The target, the endoribonuclease YbeY from Pseudomonadota, poses a mixed chemical problem at this site. A greasy loop rich in leucine, proline and phenylalanine lies beside acidic side chains. Next to them runs a strand whose backbone can pair with a binder, flanked by helices carrying glutamine, tyrosine, arginine and histidine. A binder has to bury hydrophobic surface here without leaving charges unpaired or polar groups unsatisfied.

Target sequence: MSDNLLIDVQFADDLADTVSKSLPTQDTISQWLKLAYSLANDSLALEQQKSNDLLPELSIRIVSIEESQSLNAQYRGKDEPTNVLSFESDLPDFVPSAFLGDLVICAQIVANEALEQQKTLEHHWAHMCIHGMLHLMGLDHIQDADAHEMESLEITILAKLGIDDPYQIS
Starting binder, a 70-residue minibinder: MSLLDRFIDDDDDDDDDDDFFRALQRRLRVRRSLYRKLYDYLEEQGISADERVAIIILYAILNPPKVYSF

Predicted starting complex, target first:
Amino acid sequence: MSDNLLIDVQFADDLADTVSKSLPTQDTISQWLKLAYSLANDSLALEQQKSNDLLPELSIRIVSIEESQSLNAQYRGKDEPTNVLSFESDLPDFVPSAFLGDLVICAQIVANEALEQQKTLEHHWAHMCIHGMLHLMGLDHIQDADAHEMESLEITILAKLGIDDPYQIS
Amino acid sequence: MSLLDRFIDDDDDDDDDDDFFRALQRRLRVRRSLYRKLYDYLEEQGISADERVAIIILYAILNPPKVYSF
Repeated sequence: MSDNLLIDVQFADDLADTVSKSLPTQDTISQWLKLAYSLANDSLALEQQKSNDLLPELSIRIVSIEESQSLNAQYRGKDEPTNVLSFESDLPDFVPSAFLGDLVICAQIVANEALEQQKTLEHHWAHMCIHGMLHLMGLDHIQDADAHEMESLEITILAKLGIDDPYQIS
Repeated sequence: MSLLDRFIDDDDDDDDDDDFFRALQRRLRVRRSLYRKLYDYLEEQGISADERVAIIILYAILNPPKVYSF
């Protein structure tokens, strides 16, 4: 599982002190993303993984409400913060890289949602990271059939971490 | 620290900064890893640091990414 994925973790400079002290570590985030990548590859039988001999990579940036809102407005036309934004890789084809894309996660929104949904902060962080990772790998929950497949895989990955199904109603 | 990183992280106290410049920095910052890969590739092709940054800025402006939300 280790060294199957290169991950660039970035923490914004403007995070509130209370939020900063409750963040998952870079190592924990990396473990979640590597697990999701490994299990998703097994499930999807992705052909492109080994044909390039390039190690896949992604970046994840943890941001403030202000930065999330600005990005969501700029790219999706919604002037509000959101929990996760996924940016597809659009490197030119002539650049030799297996870059999957970028994730942007708003720490305060994740914290607010965990409280509202009565989840531990760590469990909700894991779900947001795993969801974003599967999105970068080409899964898309907008269509009903794809959403069912994506949710089933998320449940499987979270179960390996000892985390209950995030989609069930208590 | 590359010239790209210095452009992205420039915390200039100049009050003349406009909304365009800050929006551009935000675009480059959120996608720093992608643009570093392009920057490194252009370096391998012998392109100067100033030209690499200019090319990346133009590429970022002309190629808006596909973005998804949960």

All structures and all outcomes reported here are computed, not measured: each effect on binding is a structure prediction model's estimate, presumably a reasonable one, and no experiment has tested it.

In the starting design, the binder's helix 2 covers the target's loop: L34, K37, L38 and Y41 lie against the stretch from D90 to F99, and K37 also pairs with E57. Earlier on the same helix, R26 and R27 meet the target helix that ends in Q74 and Y75, while R31 reaches D90 and D102. The binder's strand, V67 to S69, runs alongside target residues V84 to E88. This design serves as the current lead at the outset.

Trial 1 combines R32H, V67W and F70S. R32, on helix 2, has no steady partner; V67, on the strand, packs against target Y75, R76, L85 and F87; F70, in the closing loop, pairs with the backbone of V84 and rests on H127, M128 and H131. The combination scores below the current lead and is set aside. W67 still covers Y75, R76 and F87, but its neighbor S69 loses its hydrogen bonds to T82 and the backbone of V84. The larger indole may disturb that edge, though the three replacements are not separated.

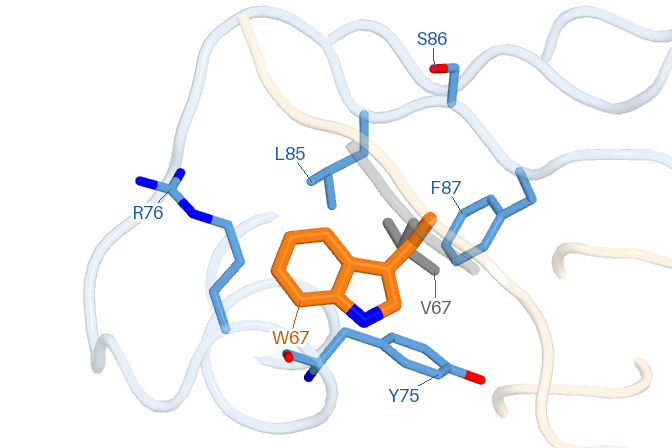
Close-up of V67W near target residues Y75, R76, L85, S86 and F87, with the old side chain gray, the new one orange and the target blue. In every panel, a dashed line is a polar contact in that particular model; the text follows the consensus of the predictions, so the two can differ.

Trial 2 makes one replacement, S69T. S69 sits on the binder's strand, where it packs on R76 and hydrogen-bonds to T82 and to the backbone of V84. The change is predicted to be harmless, ranking level with the current lead, which stays as it is. T69 keeps all three contacts, probably because threonine retains the hydroxyl group.

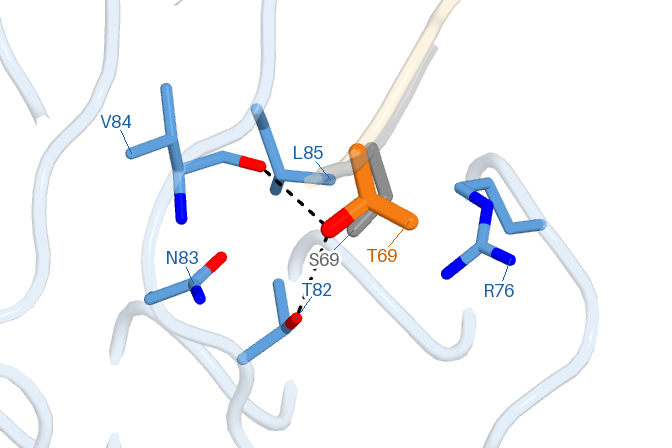
Close-up of S69T near target residues R76, T82, N83, V84 and L85.

Trial 3 places V30L, R31K and L34K together on helix 2. V30 packs on L71 and F87; R31 packs on F87, bonds to the backbone of E88 and forms salt bridges with D90 and D102; L34 lies against D90, L91 and F99. Predicted affinity falls steeply, and the current lead stands. The model cannot place the new side chains with confidence. One plausible cost is the charge that L34K brings to a largely hydrophobic patch.

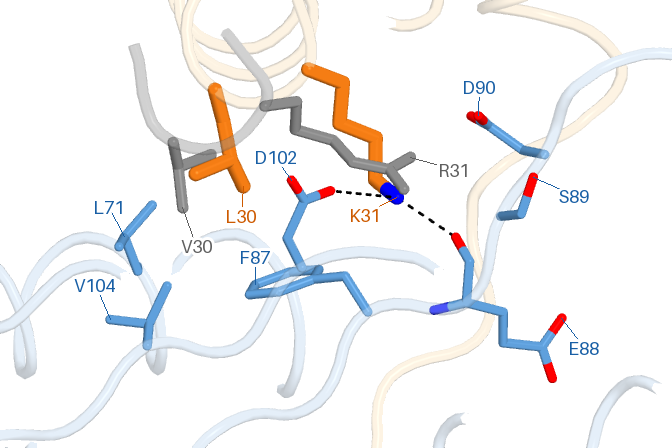
Close-up of V30L and R31K near target residues L71, F87, E88, S89, D90, D102 and V104.

Trial 4 joins K66N, S69M and F70Y, all at the binder's C-terminal end. K66 pairs through its backbone with E88 and packs on it; S69 and F70 have the contacts already described. The set ranks lower than the current lead and is dropped. N66 and Y70 keep their backbone pairing, and Y70 packs on N83, M128 and H131. M69 touches only R76, and since its side chain cannot replace the serine's hydrogen bonds, that loss may contribute.

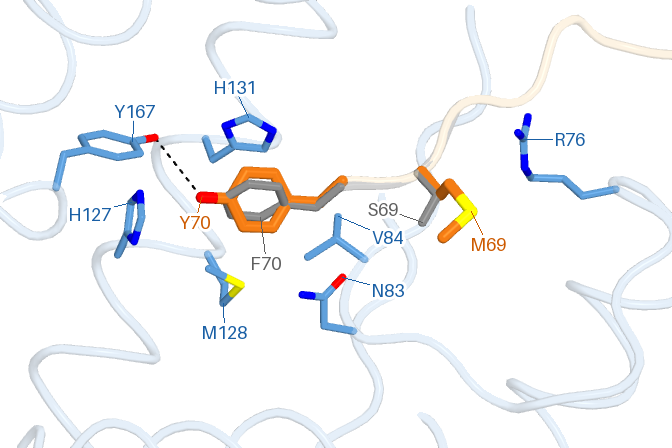
Close-up of S69M and F70Y near target residues R76, N83, V84, H127, M128, H131 and Y167.

Trial 5 tests S33V, L38F and F70A. On helix 2, S33 hydrogen-bonds to D8 and packs on F99, while L38 packs on P92; F70 is the loop residue over H127, M128 and H131. The outcome is neutral, with no clear change in predicted affinity, so none of the three is carried forward. V33 now packs on D8, E57 and F99, and F38 spreads over L91, P92, F94 and V95. A70 keeps its backbone pairing but touches only V84 and H131. Gains and losses may offset each other.

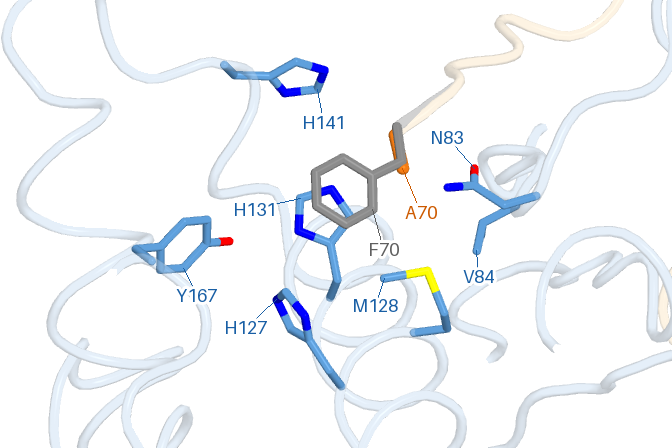
Close-up of F70A near target residues N83, V84, H127, M128, H131, H141 and Y167.

Trial 6 brings in R27M, R31Y and P65T. R27 packs on Y75, R31 serves F87, E88, D90 and D102, and P65, in the loop before the strand, packs on Y75 and F87. Together they are computed to be strongly unfavorable, and the current lead is kept. No dependable placement emerges for the new residues. Removing the positive charge of R31 beside two aspartates is a likely part of the cost.

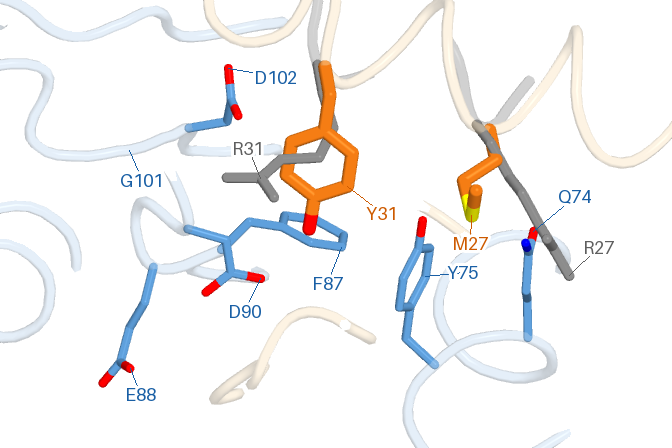
Close-up of R27M and R31Y near target residues Q74, Y75, F87, E88, D90, G101 and D102.

Trial 7 groups L34F, Y59R and V67I. L34 covers D90, L91 and F99; Y59, on helix 3, packs on P92 and bonds to the backbone of D90; V67 packs on Y75, R76, L85 and F87. The result scores far below the current lead and is rejected. Yet F34 and R59 keep the old contacts, and I67 gives up only L85. R26 also loses its hydrogen bond to Q74, but these small shifts do not explain so large a drop.

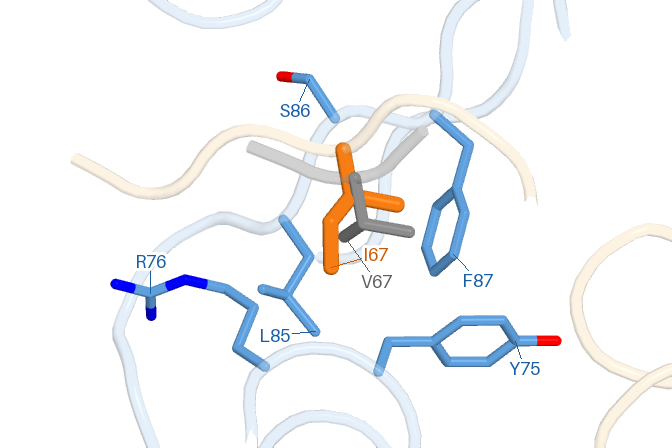
Close-up of V67I near target residues Y75, R76, L85, S86 and F87.

Trial 8 is the single replacement R27E, at the helix 2 position that packs on Y75. It is predicted to be helpful and becomes the current lead. E27 hydrogen-bonds to Y75, a polar contact that may suit the tyrosine better than packing alone. The gain comes even though R31 loses its bonds to the backbone of E88 and to D102.

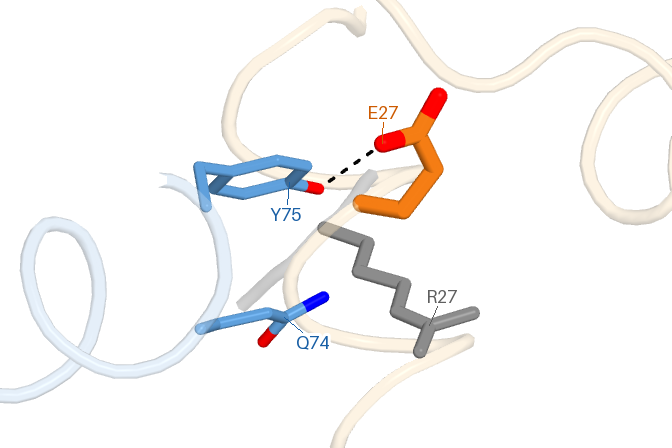
Close-up of R27E near target residues Q74 and Y75.

Trial 9 applies R26K, E27L and P65D to that lead. R26 packs on S70, L71 and Q74 and hydrogen-bonds to Q74; E27 bonds to Y75; P65 packs on Y75 and F87. Predicted affinity drops sharply, and the current lead keeps all three of its residues. K26 bonds only to S70, and L27 merely packs on Y75. D65 sits near D90, where repulsion between like charges may add to the loss.

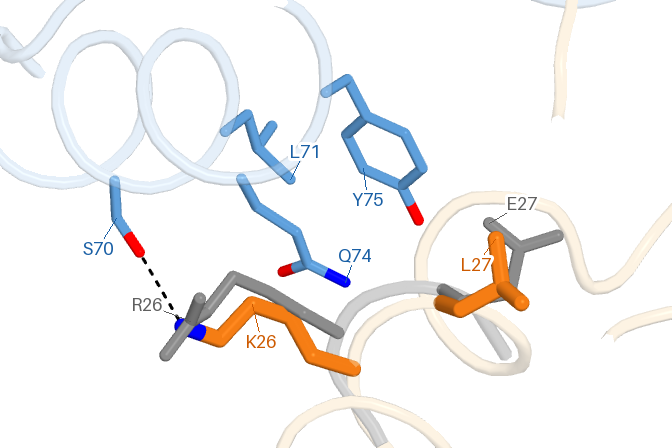
Close-up of R26K and E27L near target residues S70, L71, Q74 and Y75.

Trial 10 changes one strand residue, Y68S. Y68 pairs through its backbone with S86 and packs on E88. The replacement ranks on a par with the current lead and is not adopted. S68 keeps the backbone pairing, so the tyrosine ring seems to add little here.

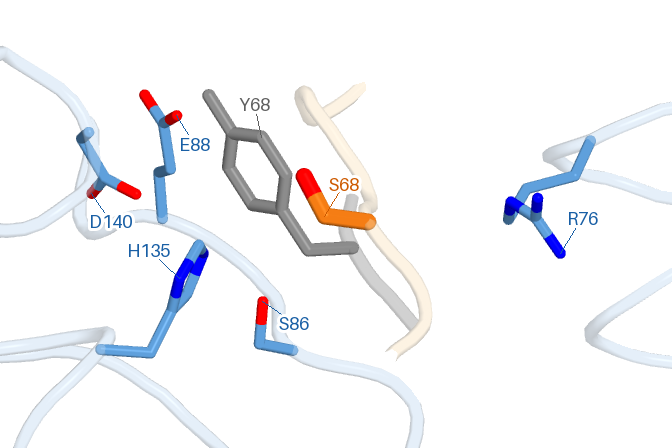
Close-up of Y68S near target residues R76, S86, E88, H135 and D140.

Trial 11 is L34W alone, at the helix 2 position that packs on S89, L91 and F99. It scores below the current lead, and L34 remains. W34 gains a hydrogen bond to D90 and still covers L91 and F99, so lost contact is not the obvious cause. The sheer size of tryptophan may be.

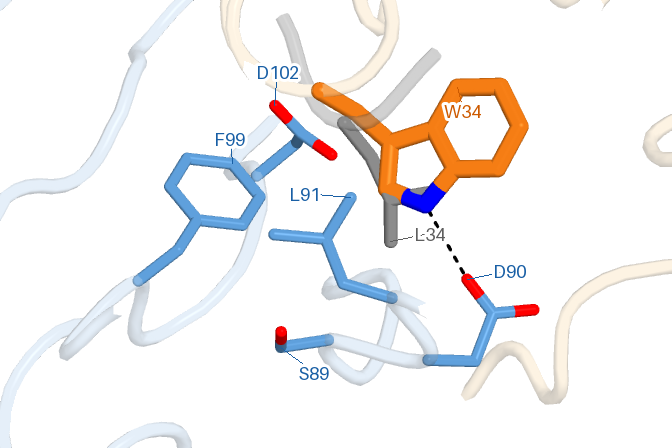
Close-up of L34W near target residues S89, D90, L91, F99 and D102.

Trial 12 tests R26P, replacing the arginine that hydrogen-bonds to Q74 and packs on S70 and L71. The change is computed to be unfavorable and is discarded. P26 has no steady contact with the target, and A23 loses its backbone hydrogen bond to Q74. Proline also tends to disrupt helices, which fits the result.

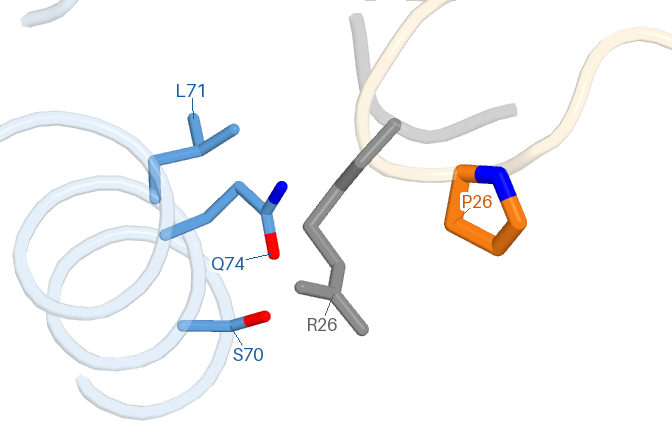
Close-up of R26P near target residues S70, L71 and Q74.

Trial 13 combines R29Y, L34M and Y68R. R29, on helix 2, has no steady partner; L34 packs on S89, L91 and F99; Y68 pairs with S86 and packs on E88. The trio ranks higher, and all three replacements enter the current lead. Y29 packs on and hydrogen-bonds to R61, M34 covers S89, D90, L91 and F99, and R68 keeps its strand pairing while forming a salt bridge with D140. That new charge pair is a reasonable contributor, but the trial cannot divide the credit.

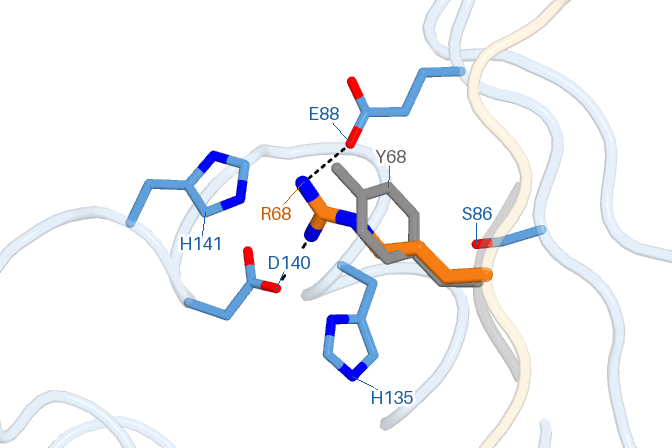
Close-up of Y68R near target residues S86, E88, H135, D140 and H141.

Trial 14 carries D18S, P64K and F70A. D18 is in a loop away from the target, P64 only grazes D90, and F70 packs on N83, V84, M128, H131, G132 and H135. The set is predicted to be helpful and is carried forward whole. A70 touches only H131, K64 still has no more than a slight contact with D90, and S18 has none. R68 gains a hydrogen bond to the backbone of L139, but the contacts do not clearly account for the improvement.

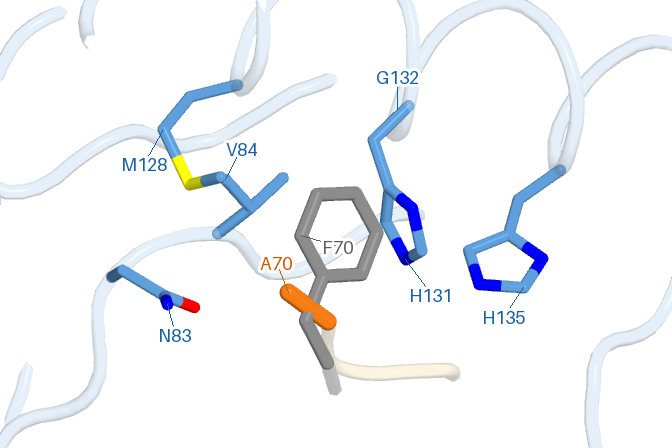
Close-up of F70A near target residues N83, V84, M128, H131, G132 and H135.

Trial 15 tries A23L, Y29R and D50E. A23, on helix 2, makes a backbone hydrogen bond to Q74; Y29 packs on and bonds to R61; D50, on helix 3, faces no target residue. Predicted affinity falls, and the current lead is unchanged. L23 adds packing on Q74, but R29 has no steady contact. Losing the tyrosine's hold on R61 may matter, since arginine carries the same charge as R61.

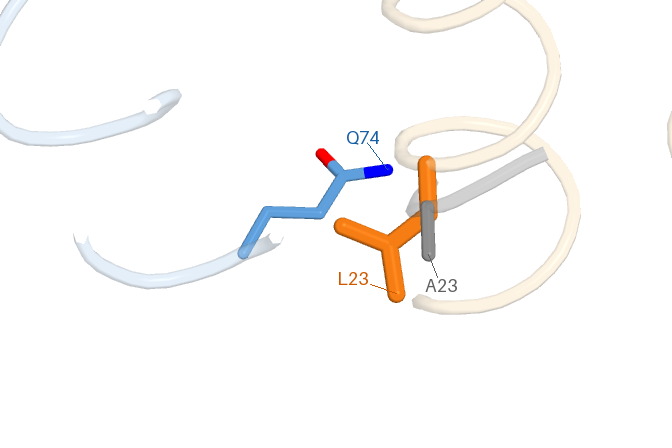
Close-up of A23L near target residue Q74.

Trial 16 puts R31E, R32N and S69D into the lead. R31 packs on F87, bonds to the backbone of E88 and forms a salt bridge with D90; R32 hydrogen-bonds to Q10; S69 contacts R76, T82 and V84. The combination is predicted to be very harmful and is refused. The new side chains have no reliable placement. Reversing the charge at position 31, beside D90, is a probable liability.

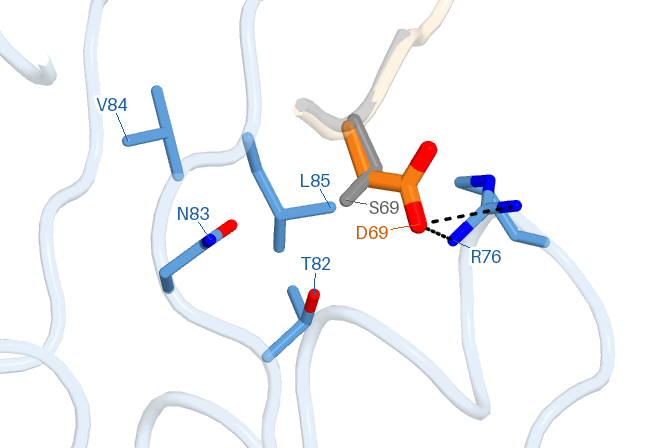
Close-up of S69D near target residues R76, T82, N83, V84 and L85.

The lead after trial 14 is therefore the overall best. It differs from the start by D18S, R27E, R29Y, L34M, P64K, Y68R and F70A, ranks far above it, and has a confidently predicted interface.

Final design: MSLLDRFIDDDDDDDDDSDFFRALQRELYVRRSMYRKLYDYLEEQGISADERVAIIILYAILNKPKVRSA

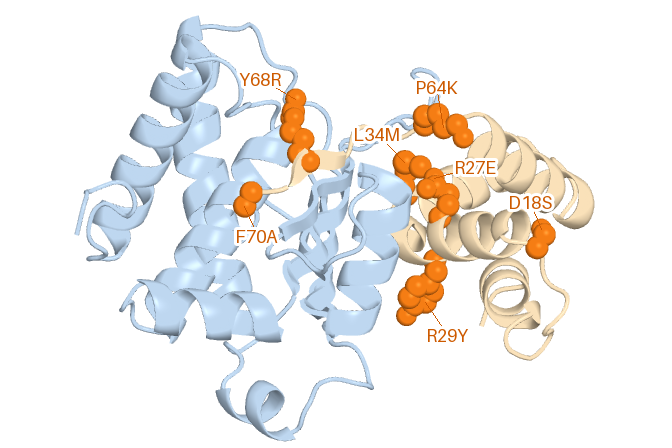
The whole final complex, with the target pale blue, the binder pale orange and the side chains that differ from the start shown as orange spheres.

Taken together, the predictions favor a binder that matches each part of this site separately. Over the target's loop from S89 to F99, they favor medium-sized hydrophobic side chains: leucine or methionine at binder position 34, with L38 and Y41 alongside. Tryptophan at 34 is unfavorable by itself, and phenylalanine and lysine appear there only in losing combinations. K37 adds a salt bridge to E57.

Near D90, the predictions favor keeping R31; lysine, tyrosine and glutamate there all occur in combinations that fare far worse. Toward Q74 and Y75, they favor R26 and E27. Proline at 26 is unfavorable, and glutamate at 27 is the one gain isolated to a single residue. Y29, facing R61, looks promising but is never tested alone.

Along the strand, backbone pairing with S86 and E88 recurs, with V67 covering Y75 and F87. Position 69 seems to want a small hydroxyl side chain, serine or threonine, to reach T82 and V84; methionine and aspartate there appear only in losing combinations. Position 68 is tolerant, and arginine there can pair with E88 and D140. Alanine at 70 appears to suffice. What the predictions advise against, with some doubt where replacements came together, is negative charge near D90, oversized side chains at 34, and loss of the hydrogen bonds at 69.